User: What chemical problem does a nanobody face on this DUF6869 domain-containing protein from Gammaproteobacteria?

Target: MSDDSIDEWWKGISDKSLCEFIQKWFAEIDLDDEENTPRGSDVVMMNFLASDEFQWSFIIKVFELAYDARHLETMAAGPVEHLLAFHGDKYISEIETLSSANENFAWMMTGVWQHKMSDEVWARVQKIQGSCEQ

Starting nanobody: QVQLQESGGGLVQAGDSLRLSCTTSGSLRSFKFVGWFRQAPGEEREFGASINRGGKTYYADSVKGRFTISRDNAKNTVYLQMNSLKAEDTAVYYCAAIPLRSRHSLSEFAYWGQGTQVTVSS

Predicted structure:
Amino acid sequence: MSDDSIDEWWKGISDKSLCEFIQKWFAEIDLDDEENTPRGSDVVMMNFLASDEFQWSFIIKVFELAYDARHLETMAAGPVEHLLAFHGDKYISEIETLSSANENFAWMMTGVWQHKMSDEVWARVQKIQGSCEQ
Amino acid sequence: QVQLQESGGGLVQAGDSLRLSCTTSGSLRSFKFVGWFRQAPGEEREFGASINRGGKTYYADSVKGRFTISRDNAKNTVYLQMNSLKAEDTAVYYCAAIPLRSRHSLSEFAYWGQGTQVTVSS
Repeated sequence: MSDDSIDEWWKGISDKSLCEFIQKWFAEIDLDDEENTPRGSDVVMMNFLASDEFQWSFIIKVFELAYDARHLETMAAGPVEHLLAFHGDKYISEIETLSSANENFAWMMTGVWQHKMSDEVWARVQKIQGSCEQ
Repeated sequence: QVQLQESGGGLVQAGDSLRLSCTTSGSLRSFKFVGWFRQAPGEEREFGASINRGGKTYYADSVKGRFTISRDNAKNTVYLQMNSLKAEDTAVYYCAAIPLRSRHSLSEFAYWGQGTQVTVSS
């Protein structure tokens, strides 16, 4: 059955089930049908309800599975931006490392806005973004 | 312009119940989520509960089992039933919403009410 029967999946989910969730979320993104996005809705709420460690592992898995620019844009504007706004001090160094190591990760970061991010974290994000623009 | 108006706050005793209402100026069906945040003195605003357009509910661990969120589309109103109130629930409670067609960000609620005070005395 679909993930809508699994409450609070961010507290415990197998790697296989997480991959299946993300693939279905990507299918929602690919269809671009805002009226029928149950997984996208759960991702938004996961950002508010899950531990920062789960949010980080979710971001890493999403990046590993992404195959379309729209997946990268969506993860930047949602989970990544949220993580940096609320937990940026903890995660910005790892994000810098990933961005230096992977051009697609750095490109994904160009979709991140400051919102509630501290000025210090934002300056470091902007440095990543500036490195992508030659 | 979208307006969210909270009501139902007040002073109650520990163990009491209280029901908050949030009325939207437009159709409630135009929102992907409507929910409640709260802010205690000297603390950050924290997520409490939300309900999506389809009626699925989401709760922070601190209120799960004690608070129930519901919606009435005909009245354009979302309710927060708060039972077994504790002193720790003392806060300003804000109604907040994400519009159905938000293009800006999936990381924030875009619309906010002015807040209603809930004070729980022992």

Model: It has to cover a greasy helical patch while accommodating the charged groups around it. The target's Val44, Met45, Phe48 and Leu49 offer nonpolar surface, with acids such as Glu35, Asp42 and Glu81 nearby. The starting binder meets the patch with Phe33, Phe37, Phe47, Tyr58, Leu106 and Phe109, and pairs Arg53 and Lys56 with the target's Glu35 and Asp42. Numbering runs sequentially along each chain, without an antibody scheme.

Every structure and outcome here is computed, and none rests on binding measurements.

User: How does the CDR3 substitution L106F fare?

Model: It gives a predicted loss. The binder's leucine rests against the target's Val44, whereas phenylalanine lies among Glu81, His82, Ala85, Phe86 and His115. The pose shifts, and the binder's Phe37 leaves the target's Phe48. The ring may find its new neighbors only at the expense of the existing fit, so the start remains the working design.

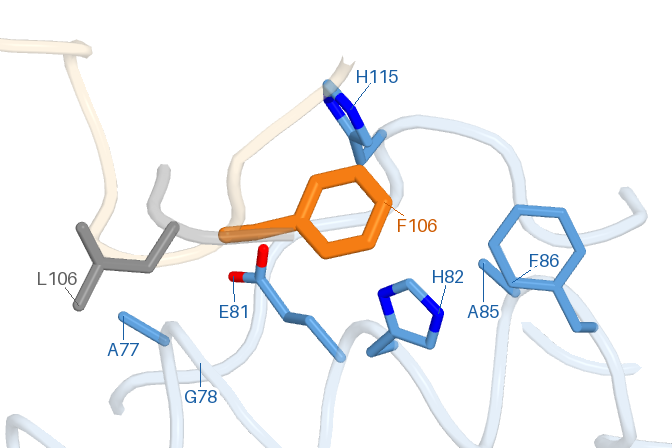
L106F near the target's Glu81, His82 and Phe86, with the old side chain gray, the new one orange and target residues blue. Only one of the repeated predictions is pictured each time, with dashes for its possible hydrogen bonds; a bond that most other predictions lack is treated as absent in the text.

User: What about I98L+S107P, both in CDR3?

Model: This mutant also registers a predicted loss. Either side chain at 98 only grazes the target's Val44. Proline at 107 sits against the target's His82 and His115 and hydrogen-bonds to His82 through its backbone, but the binder's His104 loses the target's Trp113. Proline might constrain the loop awkwardly, though the two effects cannot be separated.

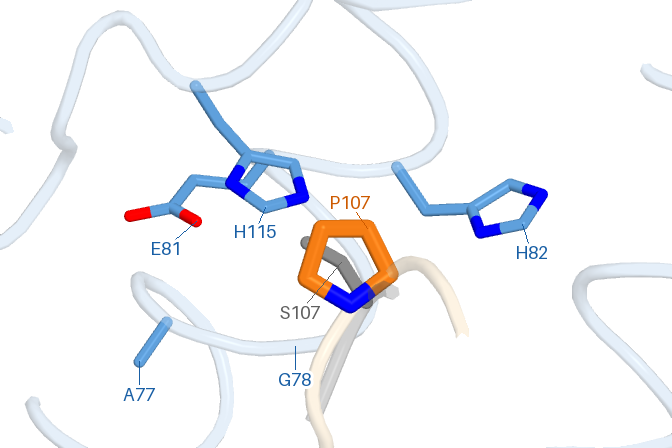
S107P beside the target's Glu81, His82 and His115.

User: And R101Y, in the same loop?

Model: The predicted loss is large, and the mutant cannot be placed reliably on the target. The binder's arginine only brushes the target's Glu34 and Glu35, so direct contact explains little. Its positive charge may suit that acidic loop in a way neutral tyrosine cannot.

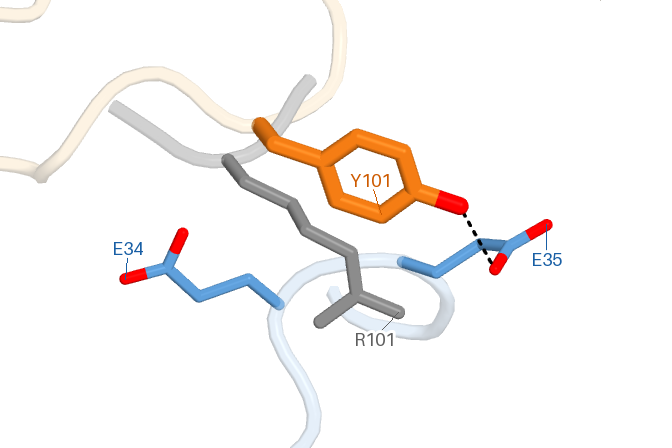
R101Y with the target's Glu34 and Glu35.

User: What does Y59I do in CDR2?

Model: It brings a predicted loss. Tyrosine and isoleucine alike have only marginal contact with the target's Leu49, so the interface offers no explanation. The ring might help support the binder's own structure.

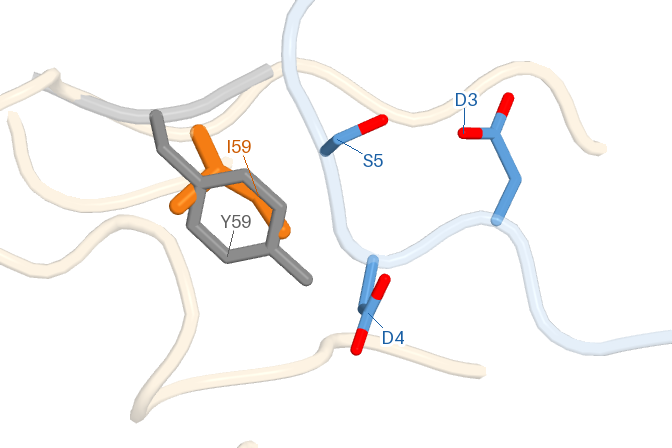
Y59I with the target's Asp3, Asp4 and Ser5.

User: Back in CDR3, how about L100N?

Model: The prediction is essentially unchanged. The binder's leucine skims the target's Glu34 and Glu35, and asparagine skims just Glu34. This peripheral spot seems to tolerate a polar side chain without rewarding it. The working design is still the start.

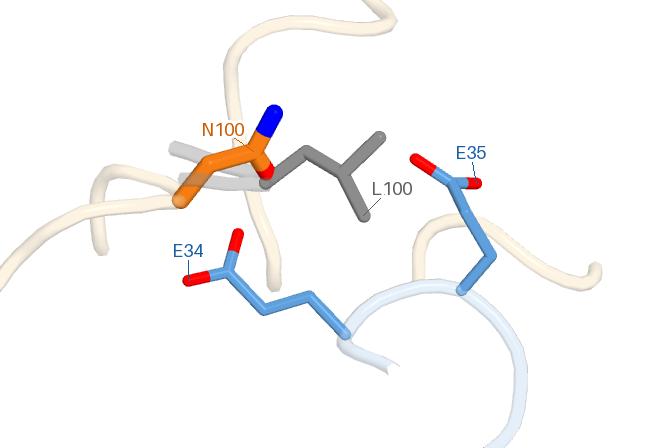
L100N near the target's Glu34 and Glu35.

User: What happens with S105H+S107F?

Model: These CDR3 substitutions yield a predicted gain and enter the working design. The binder's Ser105 has no stable partner, while histidine hydrogen-bonds to the target's Glu81 and lies against Trp113 and His115. At 107, serine's faint contacts give way to a ring nestled among the target's Val43, Val44, Asn47, Gly78 and Pro79. Between them, the binder's Leu106 now meets the target's Thr74 and Ala77, with a backbone-to-backbone hydrogen bond to Ala77.

The larger side chains plausibly fill space the serines leave empty, but this mutant cannot divide the credit between them.

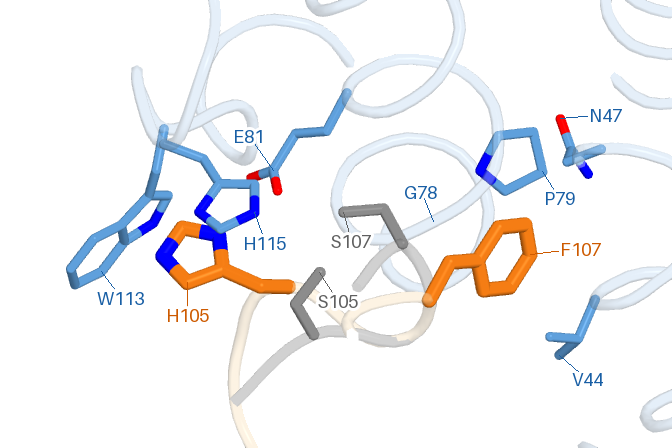
S105H+S107F among the target's Val44, Asn47, Pro79, Glu81, Trp113 and His115.

User: On that background, what comes of K56D+L106M?

Model: A large predicted loss. In CDR2, the binder's Lys56 forms a salt bridge with the target's Asp42; aspartate gives that up and merely grazes Pro38. Methionine at 106 lacks leucine's close fit and backbone bond to the target's Ala77, and the binder's His105 lets go of the target's Glu81 and Trp113. Putting an acid near an acid is probably costly, but either substitution could contribute.

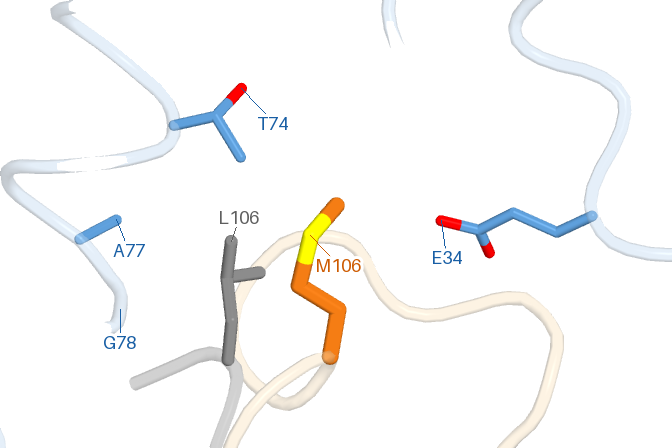
L106M near the target's Thr74, Ala77 and Gly78.

User: How does E108N compare with the working design?

Model: It suffers a large predicted loss. Both side chains at this CDR3 position touch the target's His115, but the binder's Leu106 detaches from the target's Ala77, and its Phe107 from Asn47. The shorter, neutral side chain may alter how the whole loop sits.

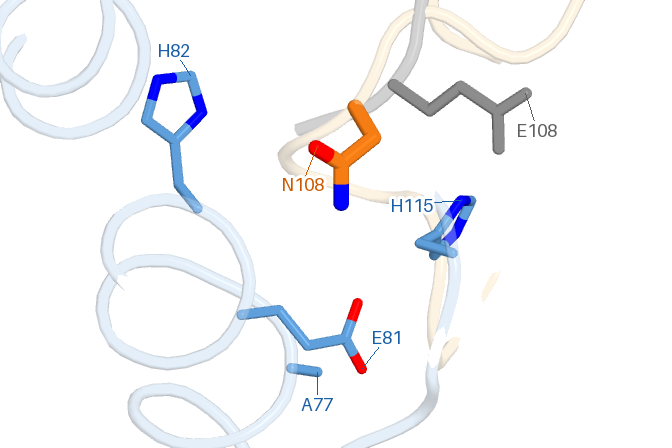
E108N with the target's Glu81, His82 and His115.

User: What about K56A by itself?

Model: Here too the predicted loss is large. Alanine cannot replace the salt bridge to the target's Asp42 and finds no lasting contact. The pose shifts, and the binder's His105 loses the target's Glu81 and Trp113. Since removing lysine suffices without adding an acid, the bridge appears to help position the binder.

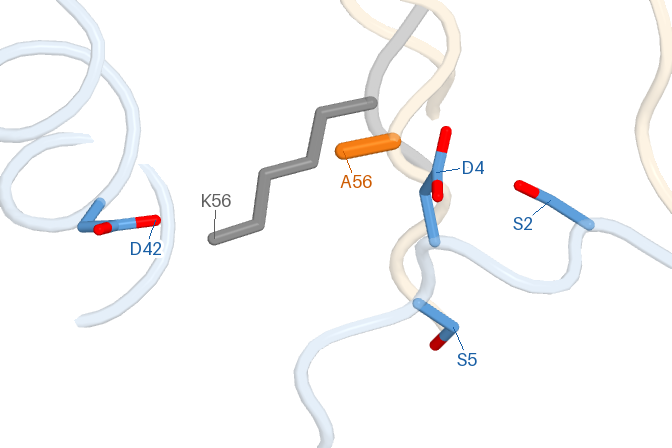
K56A with the target's Asp42, Asp4 and Ser5.

User: And F107L?

Model: The result is a large predicted loss. Of the target residues around the binder's phenylalanine, leucine keeps only Val44, and the hydrogen bond from the binder's His105 to the target's Glu81 disappears. Being nonpolar is apparently not enough here: the broad ring seems needed to span the site and steady its neighbors.

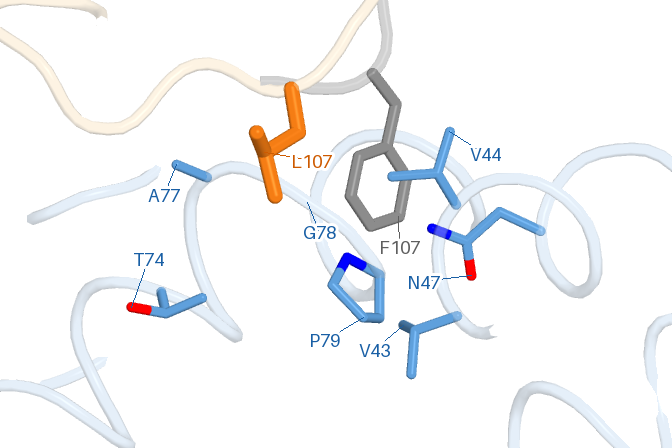
F107L among the target's Val43, Val44, Asn47, Gly78 and Pro79.

User: What does E108D change?

Model: It produces a predicted loss, milder than with asparagine. Aspartate keeps glutamate's contact with the target's His115, adds a hydrogen bond to it and forms a salt bridge with Lys116. However, the binder's His105 parts from the target's Glu81 and Trp113, and its Leu106 from Thr74. Taken together, the two variants suggest that both charge and length matter at 108.

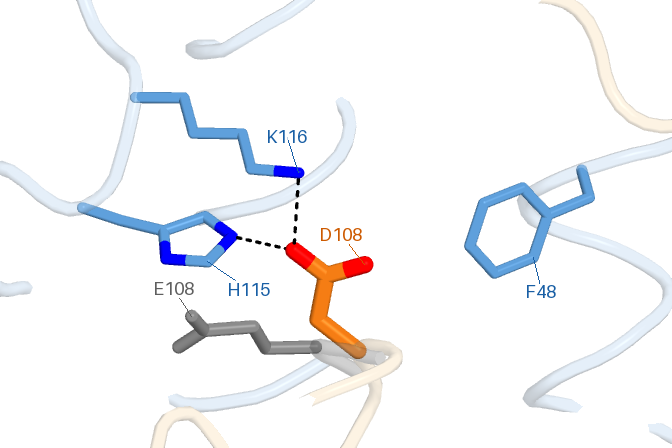
E108D beside the target's His115 and Lys116.

User: How does S50N fare in CDR2?

Model: This one comes out as a predicted loss. Asparagine presses against the target's Met45, which serine hardly reaches, while the binder's Phe109 loses that same methionine. A polar amide is probably a poor exchange for an aromatic ring beside this greasy side chain.

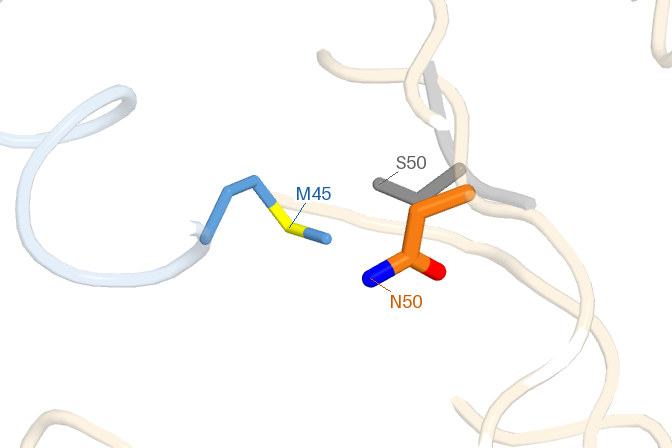
S50N next to the target's Met45.

User: What about Y58F+I98V?

Model: The mutant shows a large predicted loss, with no dependable binding arrangement. In CDR2, the binder's Tyr58 hydrogen-bonds to the target's Asp42 and lies against Met45 and Leu49, whereas its Ile98 only brushes Val44. The missing hydroxyl is a plausible cause, but shortening residue 98 could also disturb CDR3.

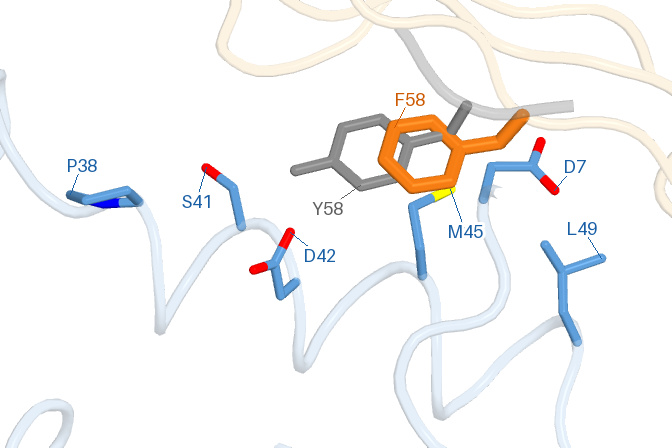
Y58F with the target's Ser41, Asp42, Met45 and Leu49.

User: And Y58L+L106Q?

Model: Again there is a large predicted loss and no trustworthy pose. Leucine at 58 lacks both the ring and the hydroxyl that serves the target's Asp42, while glutamine at 106 brings a polar amide where leucine meets the target's Thr74 and Ala77. Both mutants at 58 are consistent with a need for tyrosine, though neither isolates it.

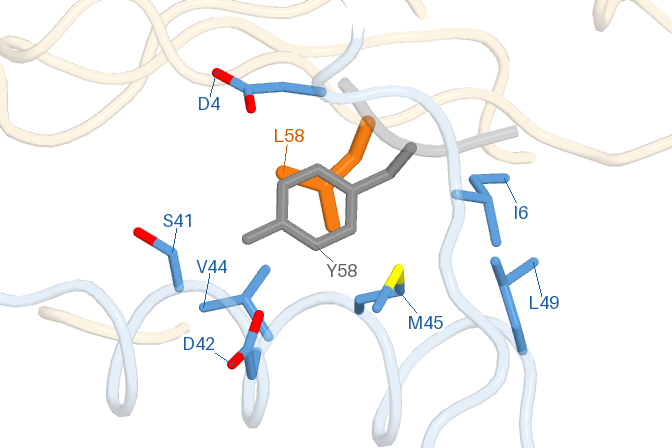
Y58L with the target's Asp42, Val44, Met45 and Leu49.

User: What does L106V do alone?

Model: It leads to a predicted loss. Valine holds no consistent contact with the target, giving up leucine's fit against Thr74 and Ala77 along with the backbone hydrogen bond. It is probably too short. As the larger phenylalanine also fares worse on the starting design, shape seems to count for more than greasiness alone.

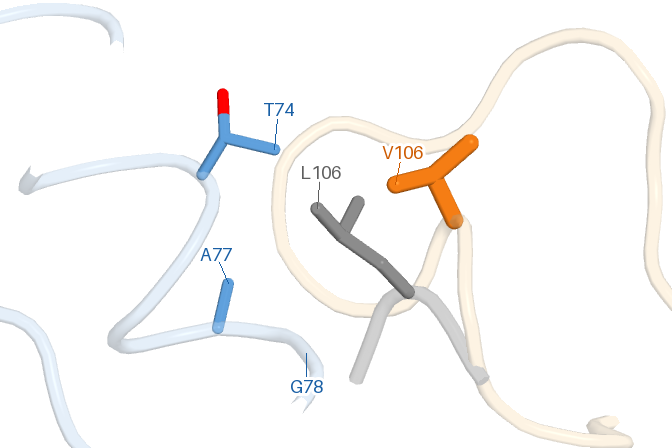
L106V near the target's Thr74, Ala77 and Gly78.

User: How about S102R in CDR3?

Model: That is a predicted gain, and arginine joins the working design. Neither side chain makes persistent contact with the target, so contacts do not account for it. Extra positive charge might complement the acidic target from a distance, or the loop's shape might benefit.

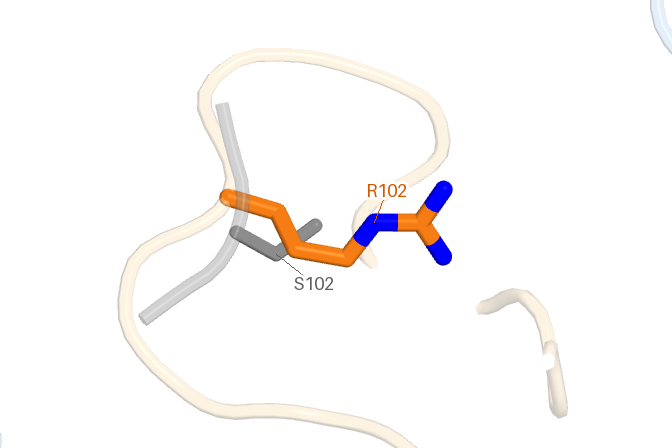
S102R, with no target residue close enough to be drawn.

User: And F33L in CDR1?

Model: It gives a predicted gain and is carried forward. Leucine touches the same target residues as phenylalanine: Ser41, Val44 and Met45. Nearby, the binder's Lys32 gains a hydrogen bond to the target's Thr37, and its Arg53 gains one to the backbone of Glu35. Other contacts lapse, including the hydrogen bond from the binder's Asn52 to the target's Ser41. The smaller side chain may let the surrounding loops settle more comfortably.

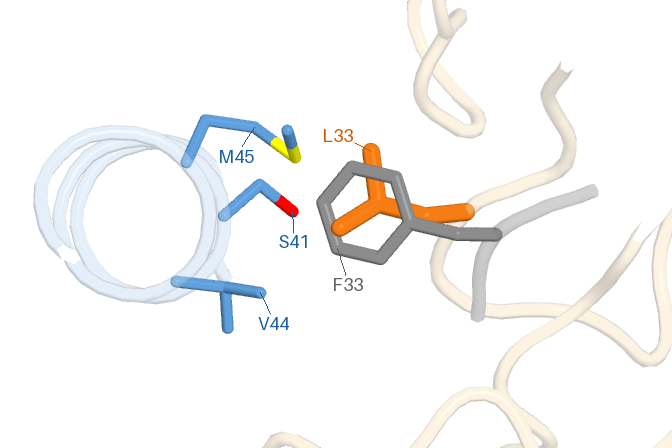
F33L against the target's Ser41, Val44 and Met45.

User: Which design is best overall?

Model: The one carrying F33L+S102R+S105H+S107F, which shows a large predicted gain over the start and a confidently modelled interface.

Final nanobody: QVQLQESGGGLVQAGDSLRLSCTTSGSLRSFKLVGWFRQAPGEEREFGASINRGGKTYYADSVKGRFTISRDNAKNTVYLQMNSLKAEDTAVYYCAAIPLRRRHHLFEFAYWGQGTQVTVSS

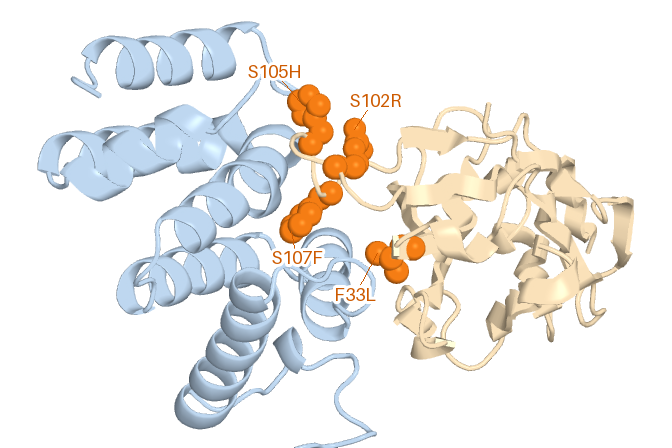
The final complex, with the target pale blue, the binder pale orange and side chains that differ from the start as orange spheres.

User: So what does this target want from a binder?

Model: The predictions favor well-fitted nonpolar side chains in the middle. The binder's Phe107 supplies a broad ring between the target's Val44 and Pro79, its Leu106 fits against Thr74 and Ala77, and its Leu33 covers Val44 and Met45. The binder's Phe37, Phe47 and Phe109 cover the rest of the patch, although no mutant tests them.

Around that core, they favor polar partners for the target's acids: the binder's Lys56 and probably Tyr58 for Asp42, Arg101 near Glu34 and Glu35, and His105, introduced only together with Phe107, for Glu81. Glutamate is preferred at binder position 108, beside the target's His115, while Tyr59 and Arg102 are favored for reasons the contacts leave open.

They argue against removing the positive charge at binder positions 56 or 101, shrinking 107 or 108, resizing 106, or putting an amide at 50. A new contact is worth little in these models if it displaces those its neighbors already make.